Mutating an antibody Fv against a molybdopterin converting factor subunit

The target is subunit 1 of molybdopterin converting factor from Coprothermobacter: MRITVQINDYFNRYGVRSGEIELPAGATVADLLKSLGIPLSEIGFVVRNSTVLKETEQLRDGDVVLILPFVLGG

The starting Fv is: VH: QVQLVQSEAEVKKPGSSVKVSCKASGGSSDFFIDSWVRQAPGQGLEWMGGILPFRDRTNYAQKFQGRVTITADKSTSTAYMELSSLRSEDTAVYYCARIQVIITENKITIKQYWGQGTLVTVSS VL: DIQMTQSPSSLSASVGDRVTITCRASQSIGKHLNWYQQKPGKAPKLLIYAASKLESGVPSRFSGSGSGTDFTLTISSLQPEDFATYYCQQYYSSDLTFGQGTKVEIK

A model of the two together, with the target as the first chain:
């Protein structure tokens, strides 16, 4: 299945850029992050259609997700 | 609009612990990061750590690793910072801050809110 | 950890002056830098995020610039309410650090 990922610039340190990625059917948010090489400890939120996803949430073909880091200031 | 109200000032003896609370009101989102920052009298700001309750994750400043514990109680909308083995140099105003993430129709807005501060005085 | 060094430590200025405050990181932090204003007895207030982006409700006389290791906060025409201490903060690492602060005083 194809997923469109919108990456916050923080994650450029892992060599990750916004774009499309192909994942096996039934892949989760955790599987997406592992495929991108992003440690789970670096994640703040993964957002689909105004909904924040947990790591265990299954992705669907054509999903558009935004990835935000834990580190946002404060 | 979110408001953060912190617990009252405390006087503690060296070697004891303090637990400062930060109660949030006025927000409707579960998507936030709570941060703790302290400031000793006449000194600058010092980040202590933060918590992301949605993912049950915490980060601590290396300086405080092993002495600080940051927790959250979702049912009361309250965050806590506990500092152990207190010394005189821990005398400071302790602030909580919230980085609120607001999500509407694929639009993301990030806002910061700060508590009023809690003075913790460590003296013998 | 990433050390943040502000310059100057303090300055005296008059209303209407252009004020420039600098912040230097010990390693490249990209644009992962915030600027805060703090008045005596008050909590810090976010002014600038992502090095150059103005926070909602902050007057346009405040601006931020820089990337990598060298950053600048500029107040184009100092107002009476701008006399405060200003802090930079890096959020490039998970161990966030502030600069030591710059106090802006009335001349």
């Amino acid at each position: 299945m194809r997923i469109t990922v919108q990456i916050n610039d923080y994650f450029n340190r892992y060599g990750v850029r916004s774009g499309e990625i192909e994942l096996p059917a039934g892949a989760t948010v955790a599987d997406l992050l592992k495929s991108l090489g992003i440690p789970l400890s670096e994640i703040g939120f993964v957002v689909r259609n105004s909904t924040v996803l947990k790591e265990t949430e299954q992705l669907r073909d054509g999903d558009v997700v935004l990835i935000l880091p834990f580190v946002l200031g404060g | 609009q979110v408001q953060l109200v912190q617990s009252e000032a405390e006087v503690k003896k060296p070697g004891s612990s303090v637990k400062v609370s930060c109660k949030a009101s006025g927000g409707s989102s579960d998507f936030f990061i709570d941060s703790w920052v302290r400031q000793a009298p006449g000194q600058g700001l010092e980040w202590m750590g933060g918590i992301l309750p949605f993912r049950d994750r915490t980060n601590y400043a290396q300086k405080f690793q092993g002495r600080v514990t940051i927790t959250a109680d979702k049912s009361t909308s309250t965050a806590y910072m506990e500092l152990s083995s207190l010394r005189s140099e821990d005398t400071a105003v302790y602030y909580c801050a919230r980085i609120q993430v607001i999500i509407t129709e694929n639009k993301i807005t990030i806002k910061q809110y700060w508590g009023q501060g809690t003075l913790v005085t460590v003296s013998s | 950890d990433i050390q943040m060094t502000q310059s100057p430590s303090s300055l005296s200025a008059s209303v209407g002056d252009r004020v420039t405050i600098t912040c230097r990181a010990s390693q490249s932090i990209g644009k992962h830098l915030n600027w805060y204003q703090q008045k005596p007895g008050k909590a810090p207030k976010l002014l600038i995020y992502a090095a150059s982006k103005l926070e909602s409700g902050v007057p346009s006389r405040f601006s931020g610039s820089g990337s990598g290791t060298d950053f600048t906060l500029t107040i184009s025409s100092l107002q009476p309410e701008d006399f405060a201490t200003y802090y930079c903060q890096q959020y490039y690492s998970s161990d966030l650090t502030f600069g030591q602060g710059t106090k802006v005083e009335i001349k």

The site combines a hydrophobic strand surface (F45, V47, L66, L68), a more polar flank (S41, E42, K54, E55) and the C-terminal tail, F70 to G74. The antibody's heavy chain (HC) covers the strands and flank, and shares the tail with its light chain (LC). Numbering is sequential along each chain, and residues without an HC or LC label belong to the target. Every structure and binding outcome here is predicted, not measured. Each candidate is built on the best design so far, the incumbent, and compared with it.

The first candidate changes R to L at HC position 57, in CDR-H2, where the arginine touches L40 and F70 and hydrogen-bonds to the L40 backbone. It scores level with the start and is not kept. Leucine gives up the hydrogen bond but lies against S41 and F70, so nonpolar contact may be enough here.

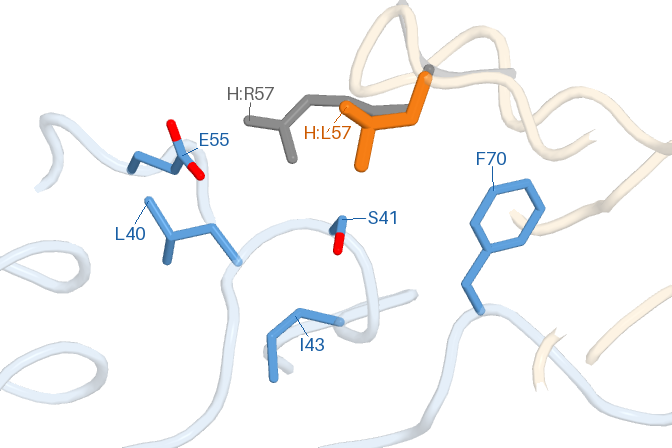
HC R to L at position 57 near target L40, S41 and F70, with the old side chain gray, the new one orange and target residues blue. Dashes in these pictures mark polar contacts in a single prediction; the text follows the consensus of the predictions, so the two can differ.

Next is Y to Q at LC position 91, a CDR-L3 tyrosine resting on V71, L72 and G73. The mutation is predicted to be tolerated, without displacing the incumbent. Glutamine still reaches V71 and L72 and hydrogen-bonds to the G73 backbone, which perhaps offsets the loss of the ring.

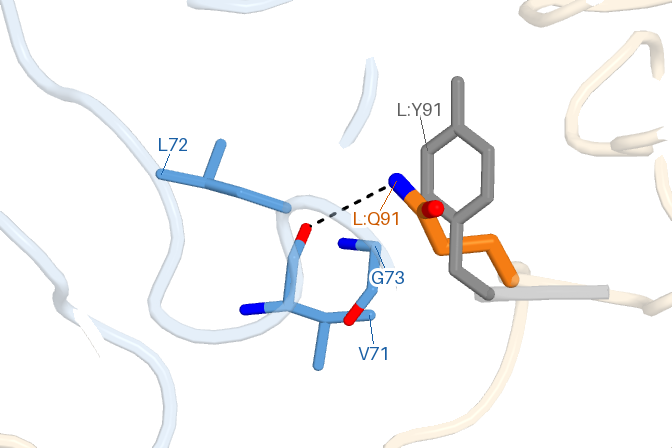
LC Y to Q at position 91, with target V71, L72 and G73.

In CDR-H1, I to L at HC position 33 reshapes a side chain that touches F70 and L72. The model sees no real difference, and isoleucine stays. Leucine holds F70 but lets go of L72, a contact that seems dispensable from this position.

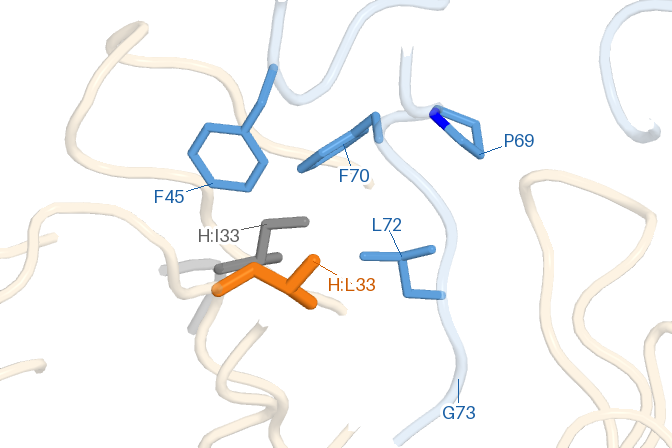
HC I to L at position 33, with target residues including F70 and L72.

F to W at HC position 54 enlarges a CDR-H2 ring that meets F45, V52 and K54. Expected affinity is about unchanged, so the mutation is dropped. Tryptophan has the same partners, suggesting room for a larger ring but little use for one.

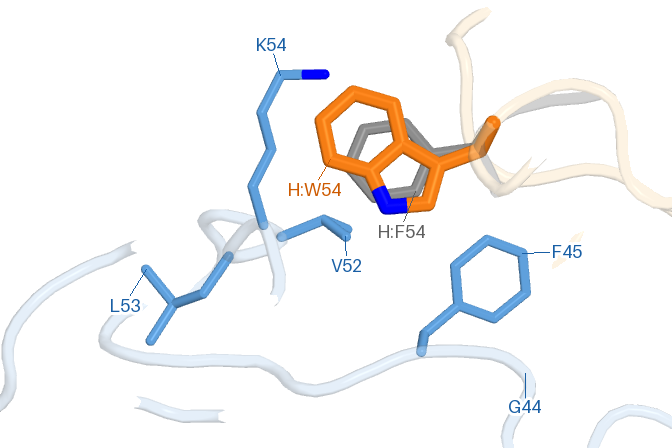
HC F to W at position 54, with target residues including F45, V52 and K54.

F to Y at HC position 32 adds a hydroxyl to a CDR-H1 residue that only grazes F45. This candidate ties with the incumbent in silico and is set aside. Tyrosine is just as peripheral, which probably explains the indifference.

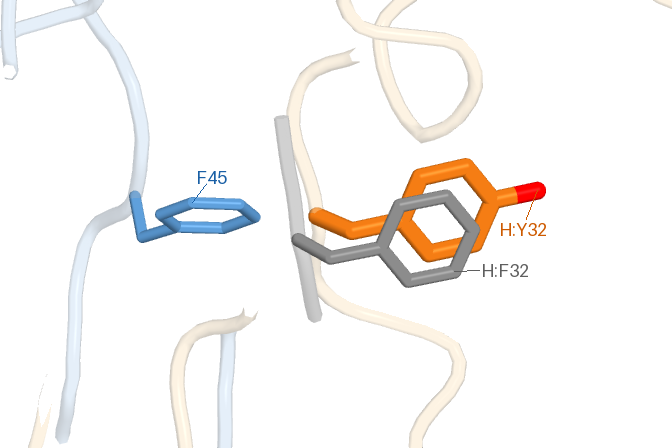
HC F to Y at position 32, with target F45.

Its neighbor sits against F45 and V52, and the next mutation replaces it: F to M at HC position 31. The candidate outperforms the start in silico and becomes the incumbent. Methionine keeps both partners, while a few contacts elsewhere disappear, including that of HC F54 with F45. A flexible chain may fit this hydrophobic patch better than a rigid ring, though the contacts alone do not explain the gain.

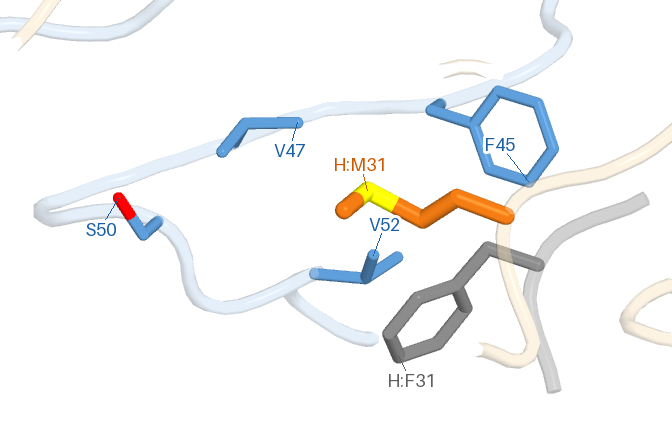
HC F to M at position 31, with target F45, V47, S50 and V52.

The following candidate pairs M to F at HC position 31 with S to N at HC position 35. The methionine lies on F45 and V52, and the serine brushes the terminal G74. By the model, the result is less likely to bind, and neither mutation is kept. Phenylalanine retains the same partners, asparagine finds no stable contact, and HC I99 loses G74. Undoing the previous gain could account for the drop, so the asparagine cannot be judged separately.

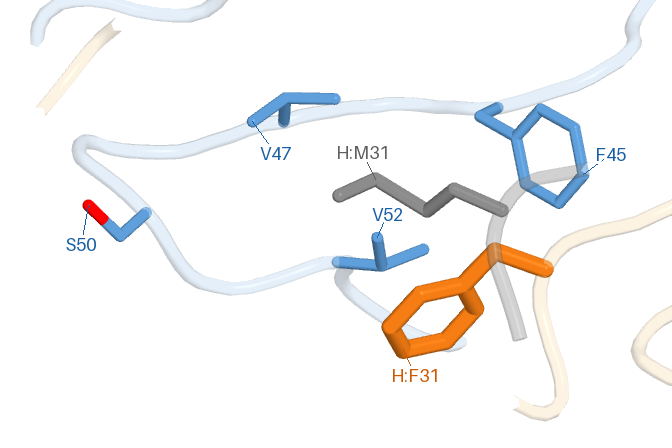
HC M to F at position 31, with target F45, V47, S50 and V52.

R to E at HC position 55 comes with S to T at LC position 93. The arginine touches I43 and forms a salt bridge with target E55, while the serine skims V71. Together they are predicted to be tolerated, and the incumbent stands. The glutamate sits against K54 and close to the like charge of target E55, but hydrogen-bonds to that residue's backbone; the threonine remains marginal. New backbone hydrogen bonds from HC F54, R57 and N59 may compensate for the lost bridge.

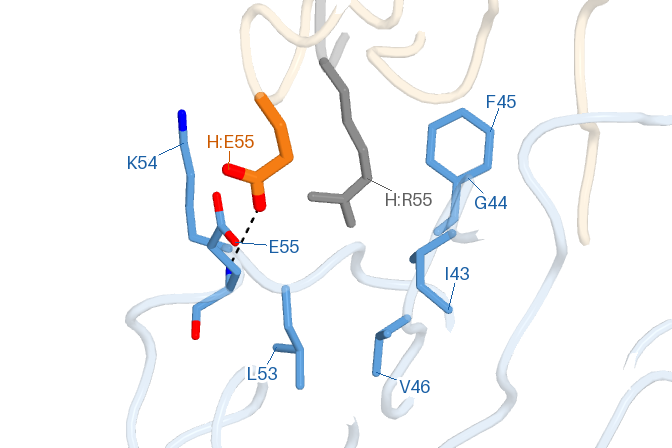
HC R to E at position 55, with target residues including I43, K54 and E55.

Another pair is N to R at HC position 59, which touches F70, and I to V at HC position 103, a CDR-H3 residue on V47. This combination is expected to enhance affinity, and both mutations carry forward. Arginine keeps F70 and adds a salt bridge with E42 and a hydrogen bond to the S41 backbone. Valine keeps V47 and settles against S50, hydrogen-bonding through the backbone, while HC M31 gains V47 and HC I108 regains L68. Either better charge pairing or a closer fit on the strands could be responsible.

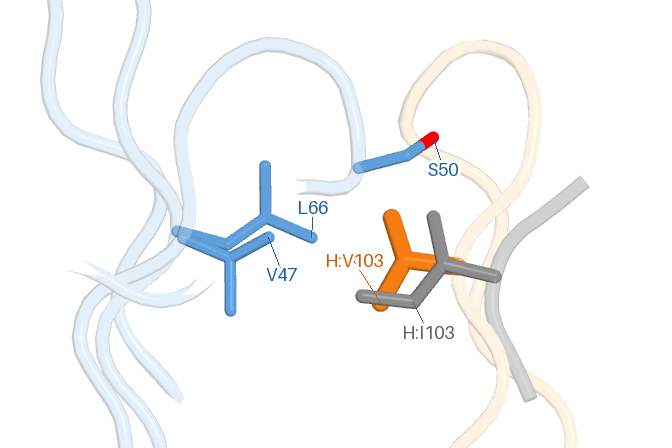
HC I to V at position 103, with target V47, S50 and L66.

R to K at HC position 57 is then combined with I to L at HC position 108, in CDR-H3. In the incumbent, the arginine leans on F70 and the isoleucine on L66 and L68. The pair scores neither above nor below it and is left behind. Lysine keeps F70, and leucine keeps only L68, so these conservative swaps seem to preserve what matters.

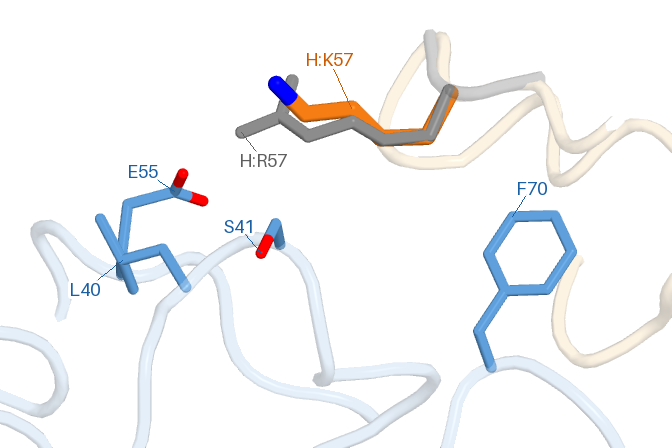
HC R to K at position 57, with target L40, S41, E55 and F70.

E to Y at HC position 105 replaces a CDR-H3 glutamate that has only a glancing contact with S50. Predicted binding holds steady, and the glutamate remains. Tyrosine engages no further, probably because this side chain lies outside the interface proper.

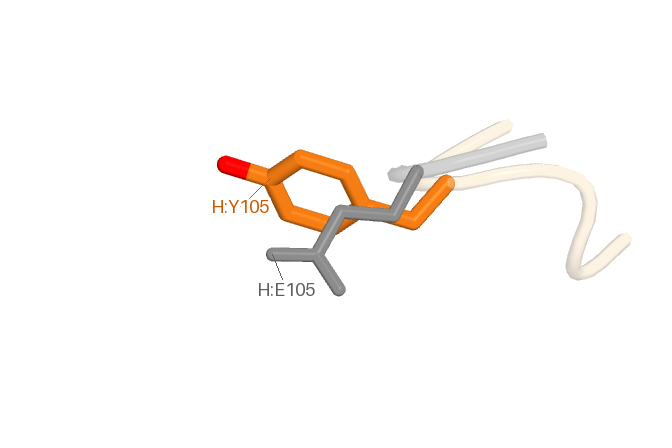
HC E to Y at position 105, with no target residue close enough to be drawn.

D to E at HC position 30 lengthens an acidic CDR-H1 side chain at the fringe of F45. In silico the effect is neutral, and the mutation is not adopted. Glutamate stays at the fringe, and HC M31 loses V47 at no apparent cost.

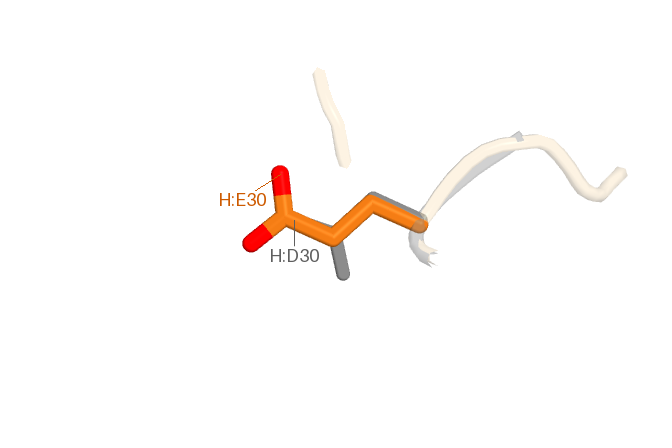
HC D to E at position 30, with no target residue near enough to show.

At the tail, I to V at HC position 99 accompanies L to K at LC position 96. The isoleucine contacts G73 and G74, and the leucine V71 and G73. The combination is predicted to be damaging and is discarded. Both new residues lose G73, and LC Y91 loses L72. Glycines need close enclosure, so a shorter side chain could leave a gap, and lysine brings a charge into a largely nonpolar pocket. Either or both may be at fault.

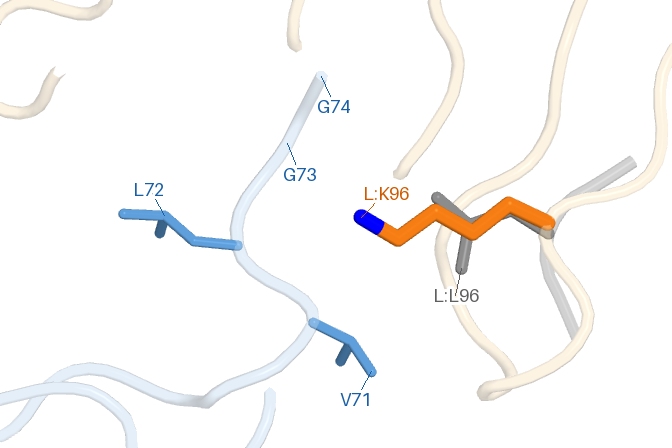
LC L to K at position 96, with target V71, L72, G73 and G74.

I to Y at HC position 108 puts an aromatic ring where isoleucine meets L66 and L68. The candidate scores above the incumbent and replaces it. Tyrosine rests on L68 without L66, and HC R57 gains a salt bridge with target E55. Since leucine also kept only L68, in a pair that brought no gain, the broader ring may be what helps, although the contacts do not establish this.

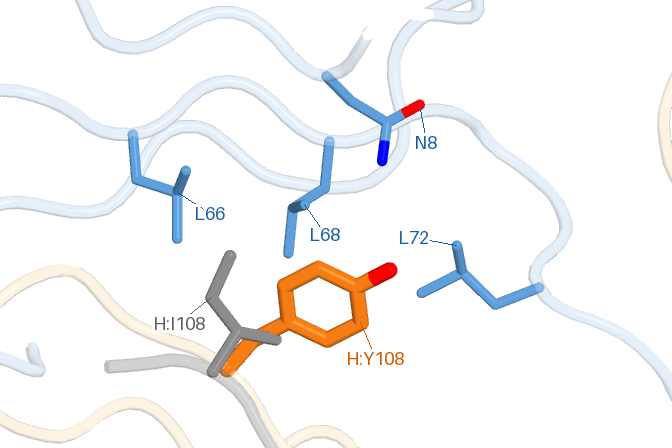
HC I to Y at position 108, with target N8, L66, L68 and L72.

R to L at HC position 57 now returns alongside R to N at HC position 59. Here HC R57 touches L40, hydrogen-bonds to its backbone and pairs with target E55, while HC R59 hydrogen-bonds to the S41 backbone and touches F70. The model finds this candidate about as likely to bind, so both arginines stay. Both replacements touch F70, leucine also meets S41, and HC R55 shifts its hydrogen bonds to the L40 and I43 backbones. This flank seems able to rearrange, which cautions against crediting HC R59 for the earlier paired gain.

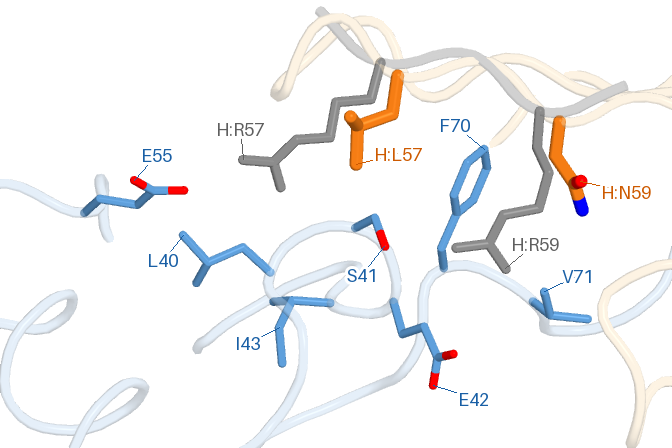
HC R to L at position 57 and R to N at position 59, with target residues including L40, S41, E55 and F70.

The best design carries four HC mutations: F to M at position 31, N to R at 59, I to V at 103 and I to Y at 108. It scores far above the start, and its predicted interface is confident.

Its sequence is: VH: QVQLVQSEAEVKKPGSSVKVSCKASGGSSDMFIDSWVRQAPGQGLEWMGGILPFRDRTRYAQKFQGRVTITADKSTSTAYMELSSLRSEDTAVYYCARIQVIVTENKYTIKQYWGQGTLVTVSS VL: DIQMTQSPSSLSASVGDRVTITCRASQSIGKHLNWYQQKPGKAPKLLIYAASKLESGVPSRFSGSGSGTDFTLTISSLQPEDFATYYCQQYYSSDLTFGQGTKVEIK

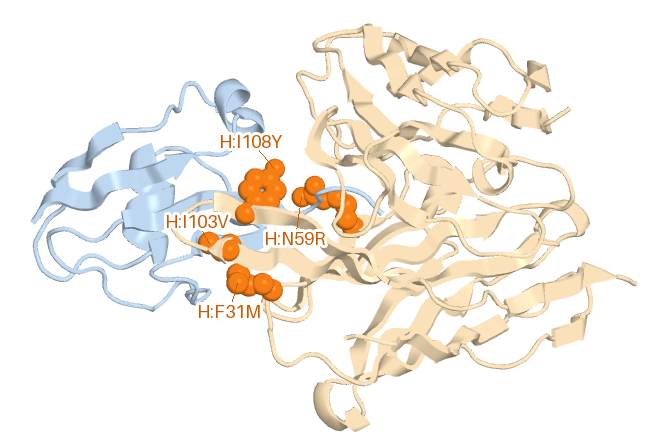
The final complex, with the target pale blue, the binder pale orange and side chains that differ from the start as orange spheres.

The predictions favor well-fitted hydrophobic side chains over the target's strands: methionine at HC 31 on F45, V47 and V52, and tyrosine at HC 108 on L68, each supported by a single mutation. Valine at HC 103 fits by V47 and S50, though it was tested only in a pair. HC I33 and L52 cover F45 and F70, and either aromatic tried at HC 54 serves beside V52.

The tail is best kept enclosed by aliphatic residues at HC 99 and LC 96, with LC N34, Y36 and Q89 hydrogen-bonding to its backbone. Avoid shortening HC 99 while putting a charge at LC 96, and avoid phenylalanine at HC 31 with asparagine at HC 35. Arginines at HC 55, 57 and 59 suit the acidic flank and its exposed backbone, but each appears replaceable, and the mutations tried at the peripheral HC 30, 32 and 105 offer no predicted benefit.